Biochemist: A glutamate sits beside a hydrophobic stripe on one helix of our target, the GlmZ(sRNA)-inactivating NTPase from Amycolatopsis.

The target sequence is: MIQPAVNELTKVIVESFGYLHGEPPQAHLVVDLRNCLHNPAADPAMREMTGLYPQVHQHVLDTPGTFDVLAGVLETTRVLHRLHDLRSRKVTVAFGCAGGRHRSVVLANELTAALNREGIATTVTHRDISRPVVRTNR

The starting 64-residue minibinder is: SVFEKFEKASGIKDKSYYEDALAYLENGKSDYSDEFAEILKKFSADELRTLAQILRAILNFINQ

Folding the sequences together gives this model.
Amino acid sequence: MIQPAVNELTKVIVESFGYLHGEPPQAHLVVDLRNCLHNPAADPAMREMTGLYPQVHQHVLDTPGTFDVLAGVLETTRVLHRLHDLRSRKVTVAFGCAGGRHRSVVLANELTAALNREGIATTVTHRDISRPVVRTNR
Amino acid sequence: SVFEKFEKASGIKDKSYYEDALAYLENGKSDYSDEFAEILKKFSADELRTLAQILRAILNFINQ
């Protein structure tokens, strides 16, 4: 397992995960995407892809509700970052979807990019992106 | 900003006030219920949801 290094300058740590692949990580903010964003895995063309592919990335961004979720989480993270400056602690944010491959990956990457553009040093890891797709028999 | 809007309406407050605000948002119970009702009239449903998320995250962060 390869994990990105978290250096002492990092202010925010973002993680994506799948609820099908274990308990949510410990984090200051855990965002459950299962009931608010439509699941791309319903589309067979996308089911075996991840949120790193442009087609999946764009599909999730076009999903109704995505920008509202991102705006709320971004504001929340900025508030926590203000508190971090007073307490010298890193802020931790986790996005969860069912499989941890599509929605949570895209939103985690988008939050990380937005925070870094604001000069808030942020890293991201995708806990379950390489896990097998979980299938159920009908 | 939703939190800035709340801070402007309520003033800068402490942990106990945030706990009461969150309790009001989640279950309608607070020693300050008339104050919260008046302040929160100005918030949309989406803003109230965001405010509750922010207050919960602040309290989680403070409490570790």

How do they meet?

Structural biologist: That glutamate, E75, hydrogen-bonds to the binder's N-terminus, while binder helix 4 covers the target's V79, L80 and L83. Structures and outcomes alike come from computation, not from an assay. Each trial mutates the best binder so far, the reference.

Biochemist: The backbone of binder V2 hydrogen-bonds to target E75. Does V2K make the binder less effective?

Structural biologist: Yes, it is predicted to be less effective, with no reliable placement. Perhaps lysine suits the positive end of helix 1's dipole poorly.

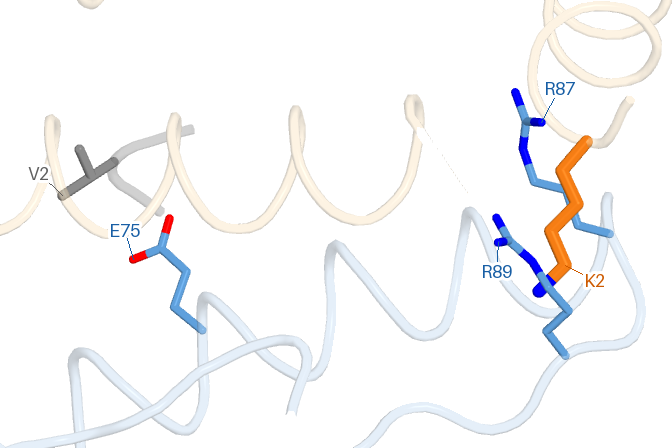
V2K overlaid on the reference pose, with the old side chain gray, the new one orange, and target E75, R87 and R89 blue. Each close-up shows one of several predicted models, with close polar atoms joined by dashes; the text follows the consensus of the predictions, so the two can differ.

Biochemist: Binder S1 hydrogen-bonds to target E75, and F61 nestles among target H28, L80, L83, H84, R87 and R89. Would S1Q with F61R bind more weakly or more strongly?

Structural biologist: More weakly, the prediction says, and the docking is uncertain. Arginine may be repelled by the target's arginines, though S1Q could contribute.

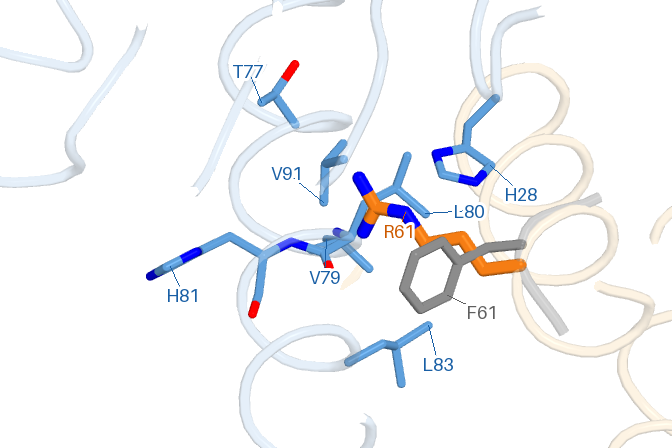
F61R overlaid on the reference pose, with target H28, L80 and L83.

Biochemist: Binder F3 touches target V79, T50 grazes G72 and E75, and Q53 hydrogen-bonds to G72 and T76. Is binding diminished by F3K, T50N and Q53M together?

Structural biologist: Yes, predicted binding is diminished. No dependable arrangement emerges, and the mutations' effects cannot be separated.

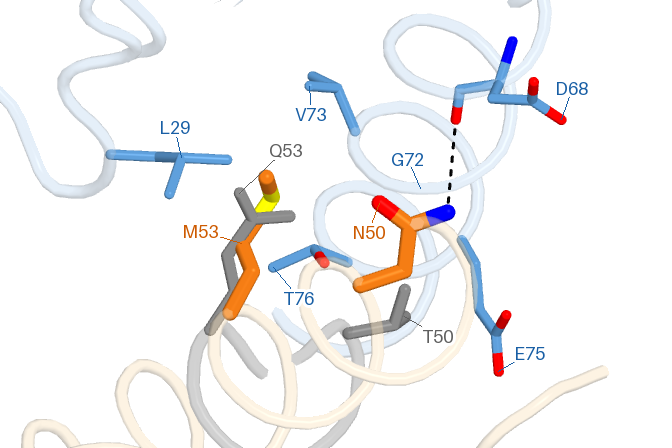
Q53M and T50N, with target L29, G72, E75 and T76.

Biochemist: Binder N27 has no steady partner, while I58 rests on target V79 and L83, beside F61's pocket. Does a variant with N27S, I58Q and F61Q retain less affinity?

Structural biologist: Yes, it is expected to retain less. Its position is unresolved, but glutamines plausibly cover the hydrophobic stripe poorly.

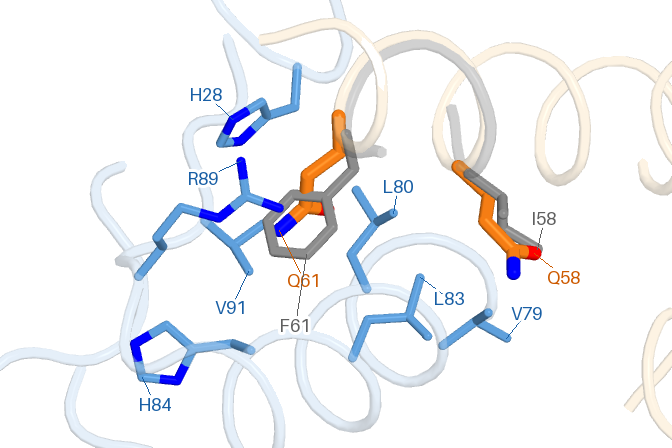
F61Q and I58Q overlaid on the reference pose, with target V79, L80 and L83.

Biochemist: What's the verdict on Q53A with F61Q, which remove the amide at target T76 and the ring against L80?

Structural biologist: Unfavourable, with weaker predicted binding and no clear binding mode. Either loss could be responsible.

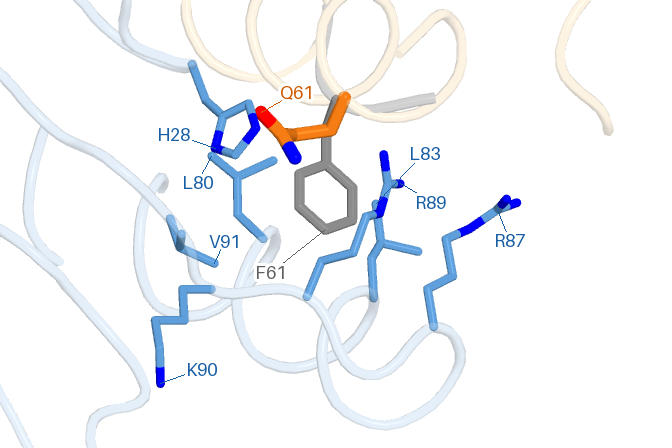
F61Q overlaid on the reference pose, with target H28, L80 and R89.

Biochemist: Besides its hydrogen bonds, binder Q53 leans on target L29. Does Q53L alone render the binder less effective?

Structural biologist: Yes, less effective in the prediction, which leaves the contacts uncertain. Leucine gives up those hydrogen bonds and may lack the reach to compensate.

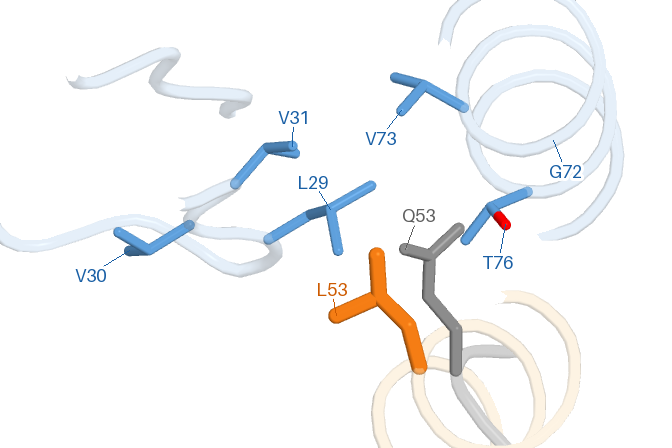
Q53L, with target L29, G72 and T76.

Biochemist: Binder F3 meets target E75 through its backbone and rests against V79. Would F3S bind more weakly than the reference, or more strongly?

Structural biologist: More weakly, as modelled, and without a settled orientation. Serine can offer the same backbone bond, so lost hydrophobic bulk is the likelier cause.

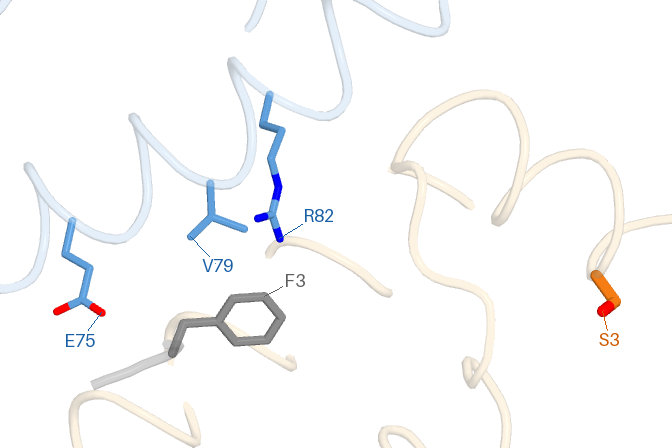
F3S overlaid on the reference pose, with target E75, V79 and R82.

Biochemist: Binder A57 sits against target L80. Is binding diminished in the A57F variant?

Structural biologist: Yes, computed binding is diminished, and the binder cannot be placed with confidence. A ring probably crowds a spot where the helices approach closely.

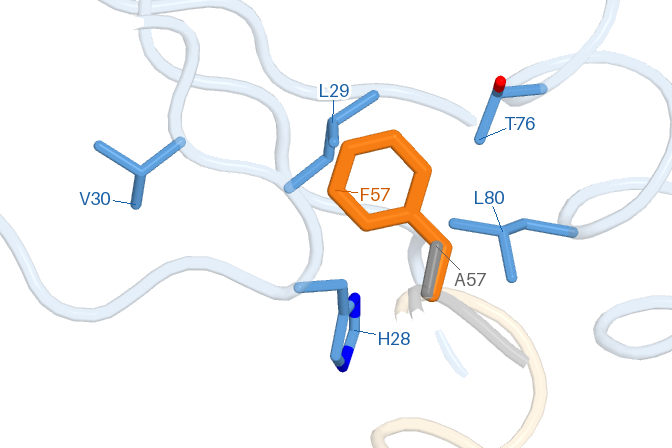
A57F overlaid on the reference pose, with target L29, T76 and L80.

Biochemist: F3W and F61Y change the rings on target V79 and in the pocket around L80. Does this variant retain less affinity?

Structural biologist: No, it is predicted to hold more, and it becomes the reference. W3 keeps the old contacts, while Y61 adds a hydrogen bond to target R89's backbone. Binder N60 now touches target H28, and binder E7 loses its salt bridge to target R82. The new hydroxyl may help, but so may the larger W3.

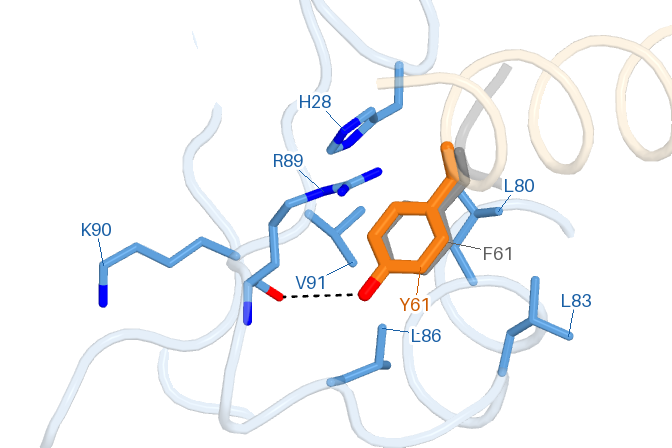
F61Y, with target H28, L80, L83 and R89.

Biochemist: Binder I54 lies against target E75, T76 and V79. What's the verdict on I54S?

Structural biologist: Very unfavourable, with far weaker predicted binding and no trustworthy placement. Serine probably leaves a gap in the middle of the interface.

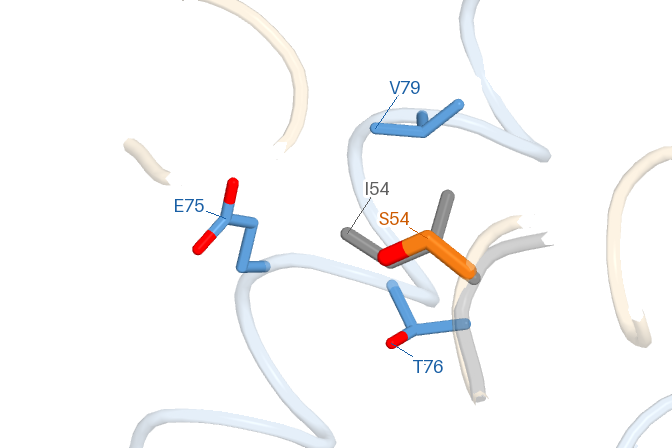
I54S overlaid on the reference pose, with target E75, T76 and V79.

Biochemist: Binder Y61 fits among target H28, L80, L83 and R89. Does Y61I make the binder less effective?

Structural biologist: Yes, far less effective by prediction, with its contacts unresolved. Hydrophobicity alone seems insufficient, since isoleucine lacks the ring's reach, flat face and hydroxyl.

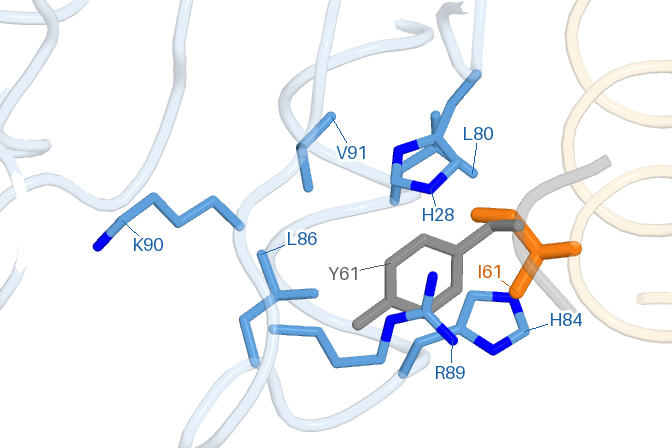
Y61I, with target H28, L80, H84 and R89.

Biochemist: Binder S10 has no lasting contact, Q53 hydrogen-bonds to target G72 and T76, and I62 grazes target R89. Would S10V, Q53M and I62L together weaken or strengthen binding?

Structural biologist: Strengthen it, the prediction says, so all three enter the reference. V10 still has no steady partner, and L62 only brushes target R87 and R89. M53 trades hydrogen bonds for packing against target L29, V73 and T76. That snug fit may explain the gain, though this trial does not isolate it.

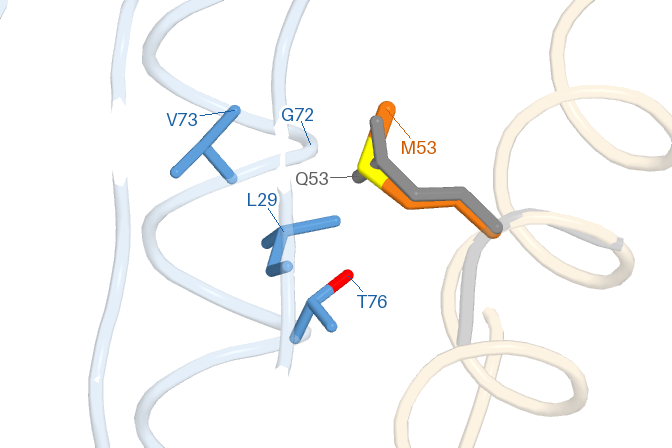
Q53M, with target L29, G72, V73 and T76.

Biochemist: Binder S1 hydrogen-bonds to target E75, and T50 skims G72 and E75. Is binding diminished by S1H with T50Y?

Structural biologist: Yes, predicted binding is greatly diminished. Y50 reaches target G72 and the backbone of D68, and binder E7 regains its salt bridge. But H1 hardly meets E75, and binder M53 loses target V73 and T76. The weakened N-terminal grip or a wedging tyrosine could be to blame.

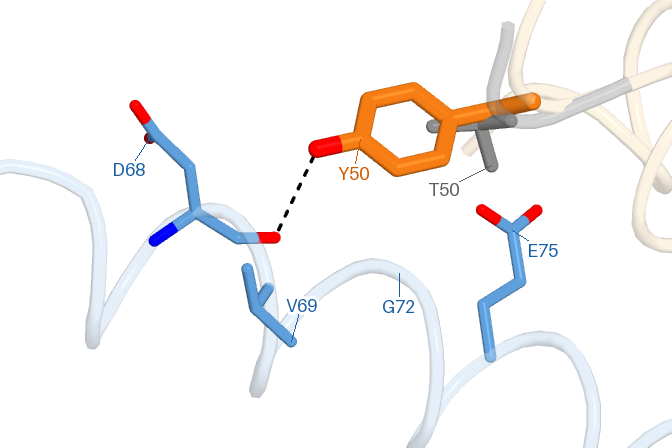
T50Y, with target D68, G72 and E75.

Biochemist: Binder Y61 now hydrogen-bonds to the backbones of target H84 and R89 while filling its pocket. Does Y61E retain less affinity?

Structural biologist: Yes, far less, as computed. E61 hydrogen-bonds to H84 and forms a salt bridge with R89, but leaves target L80 and L83. Binder I58 also loses L83, and binder N60 loses target H28. Charge pairing apparently cannot replace a buried ring.

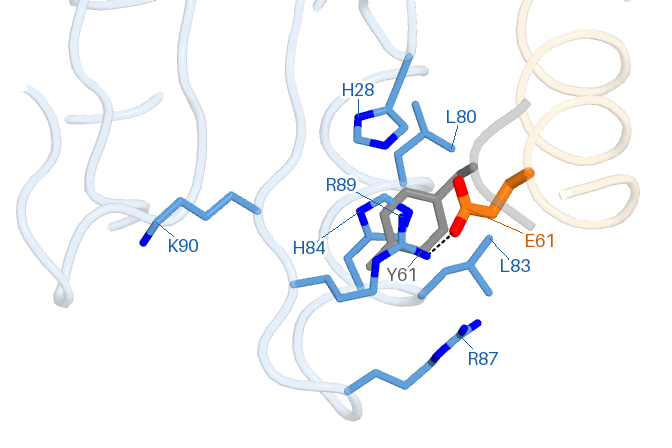
Y61E, with target L80, L83, H84 and R89.

Biochemist: Binder M53 covers target L29, V73 and T76, Y61 fills the pocket, and L62 brushes its arginines. What's the verdict on M53L, Y61D and L62F?

Structural biologist: Strongly unfavourable, with much weaker predicted binding and no definite docking. Losing Y61's ring could suffice, though the other mutations may contribute.

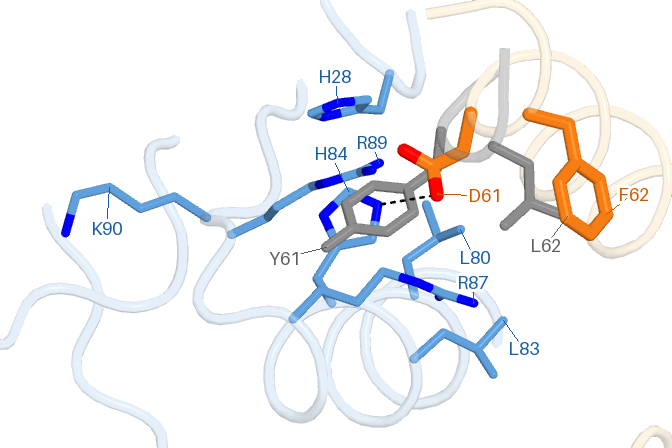
Y61D and L62F, with target H84, R87 and R89.

Biochemist: The binder's terminal Q64 hydrogen-bonds to target H28 and R89. Does Q64D render it less effective?

Structural biologist: No, it is predicted to be more effective, and D64 joins the reference. It keeps the hydrogen bond to H28 and its backbone bond to R89, and lies against both. Binder Y61 gains target V91, while its own backbone lets go of R89. A negative charge probably suits this basic edge.

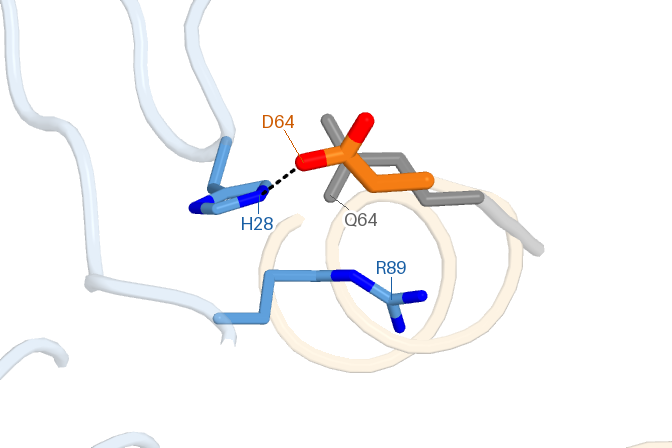
Q64D, with target H28 and R89.

Biochemist: Binder W3 meets target E75 and V79, and L62 now rests on target H84. Would W3Y with L62T bind more weakly or more strongly?

Structural biologist: Weaker binding is expected. Y3 keeps the same partners, whereas T62 leaves H84 and only grazes target R87. Either smaller side chain may bury less surface.

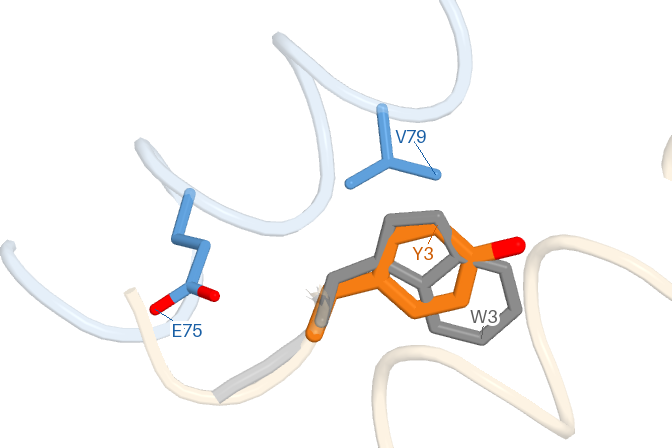
W3Y, with target E75 and V79.

Biochemist: Binder D64 engages target H28 and R89. Is binding diminished in the D64K variant?

Structural biologist: Yes, sharply diminished in the prediction. K64 keeps only its backbone bond to R89, although binder Y61 regains its own. Repulsion between lysine and that arginine is a likely cause.

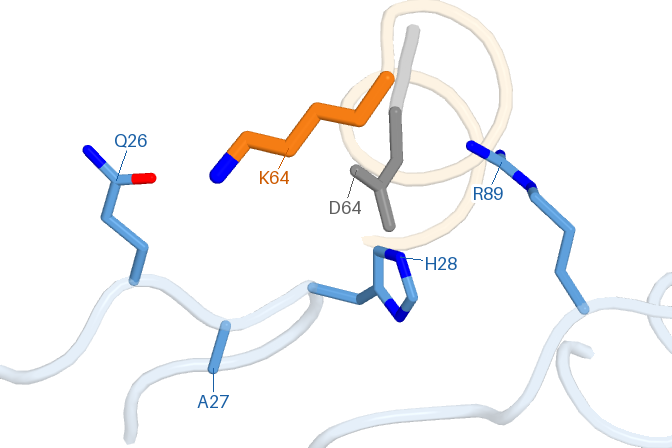
D64K, with target A27, H28 and R89.

Biochemist: Binder M53 spans target L29, V73 and T76. Does M53N retain less affinity than the reference?

Structural biologist: Yes, its modelled affinity is lower. N53 makes no consistent contact, so asparagine, like leucine, may be too short here.

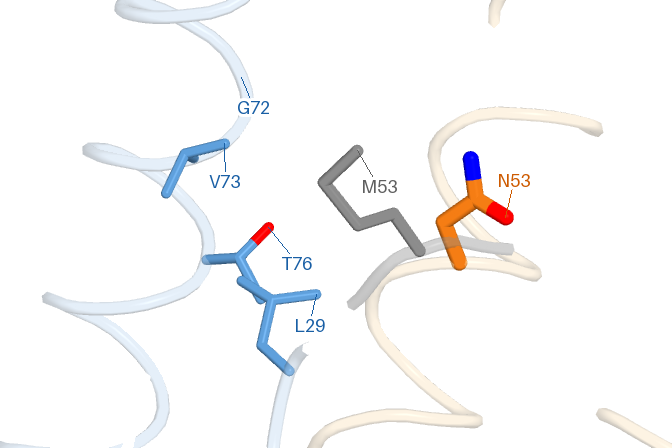
M53N, with target L29, V73 and T76.

Biochemist: Which design comes out best overall?

Structural biologist: The one carrying F3W, S10V, Q53M, F61Y, I62L and Q64D. It is predicted to bind far better than the start, through a confidently modelled interface.

Its sequence is: SVWEKFEKAVGIKDKSYYEDALAYLENGKSDYSDEFAEILKKFSADELRTLAMILRAILNYLND

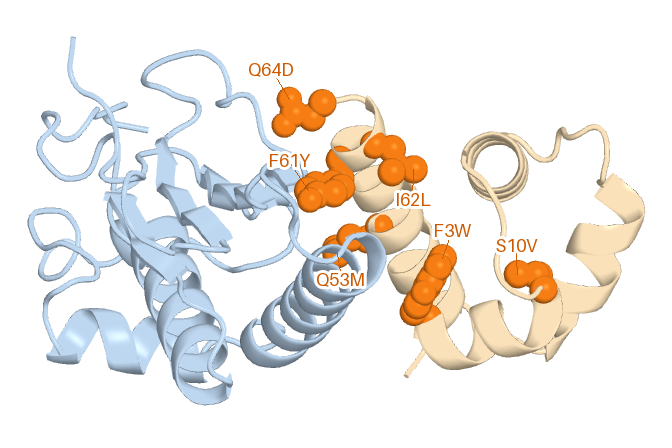
The final complex, with the target pale blue, the binder pale orange and the side chains that differ from the start as orange spheres.

Biochemist: So what does this target want from a binder?

Structural biologist: The predictions favour a hydrophobic helix face along the target's T76, V79, L80 and L83. On the binder, that means isoleucine at 54 and probably 58, a small residue at 57, and a long, flexible side chain such as methionine at 53. Position 61 calls for an aromatic ring, with tyrosine also able to hydrogen-bond to target R89's backbone.

At the binder's ends, they favour an N-terminus that hydrogen-bonds to target E75, a large aromatic at 3 over target V79, and aspartate at 64 beside target H28 and R89. The separate value of binder V10 and L62 remains unclear. They disfavour lysine at 2 or 64, serine at 3 or 54, shorter side chains at 53, a bulky ring at 57, and giving up the ring at 61.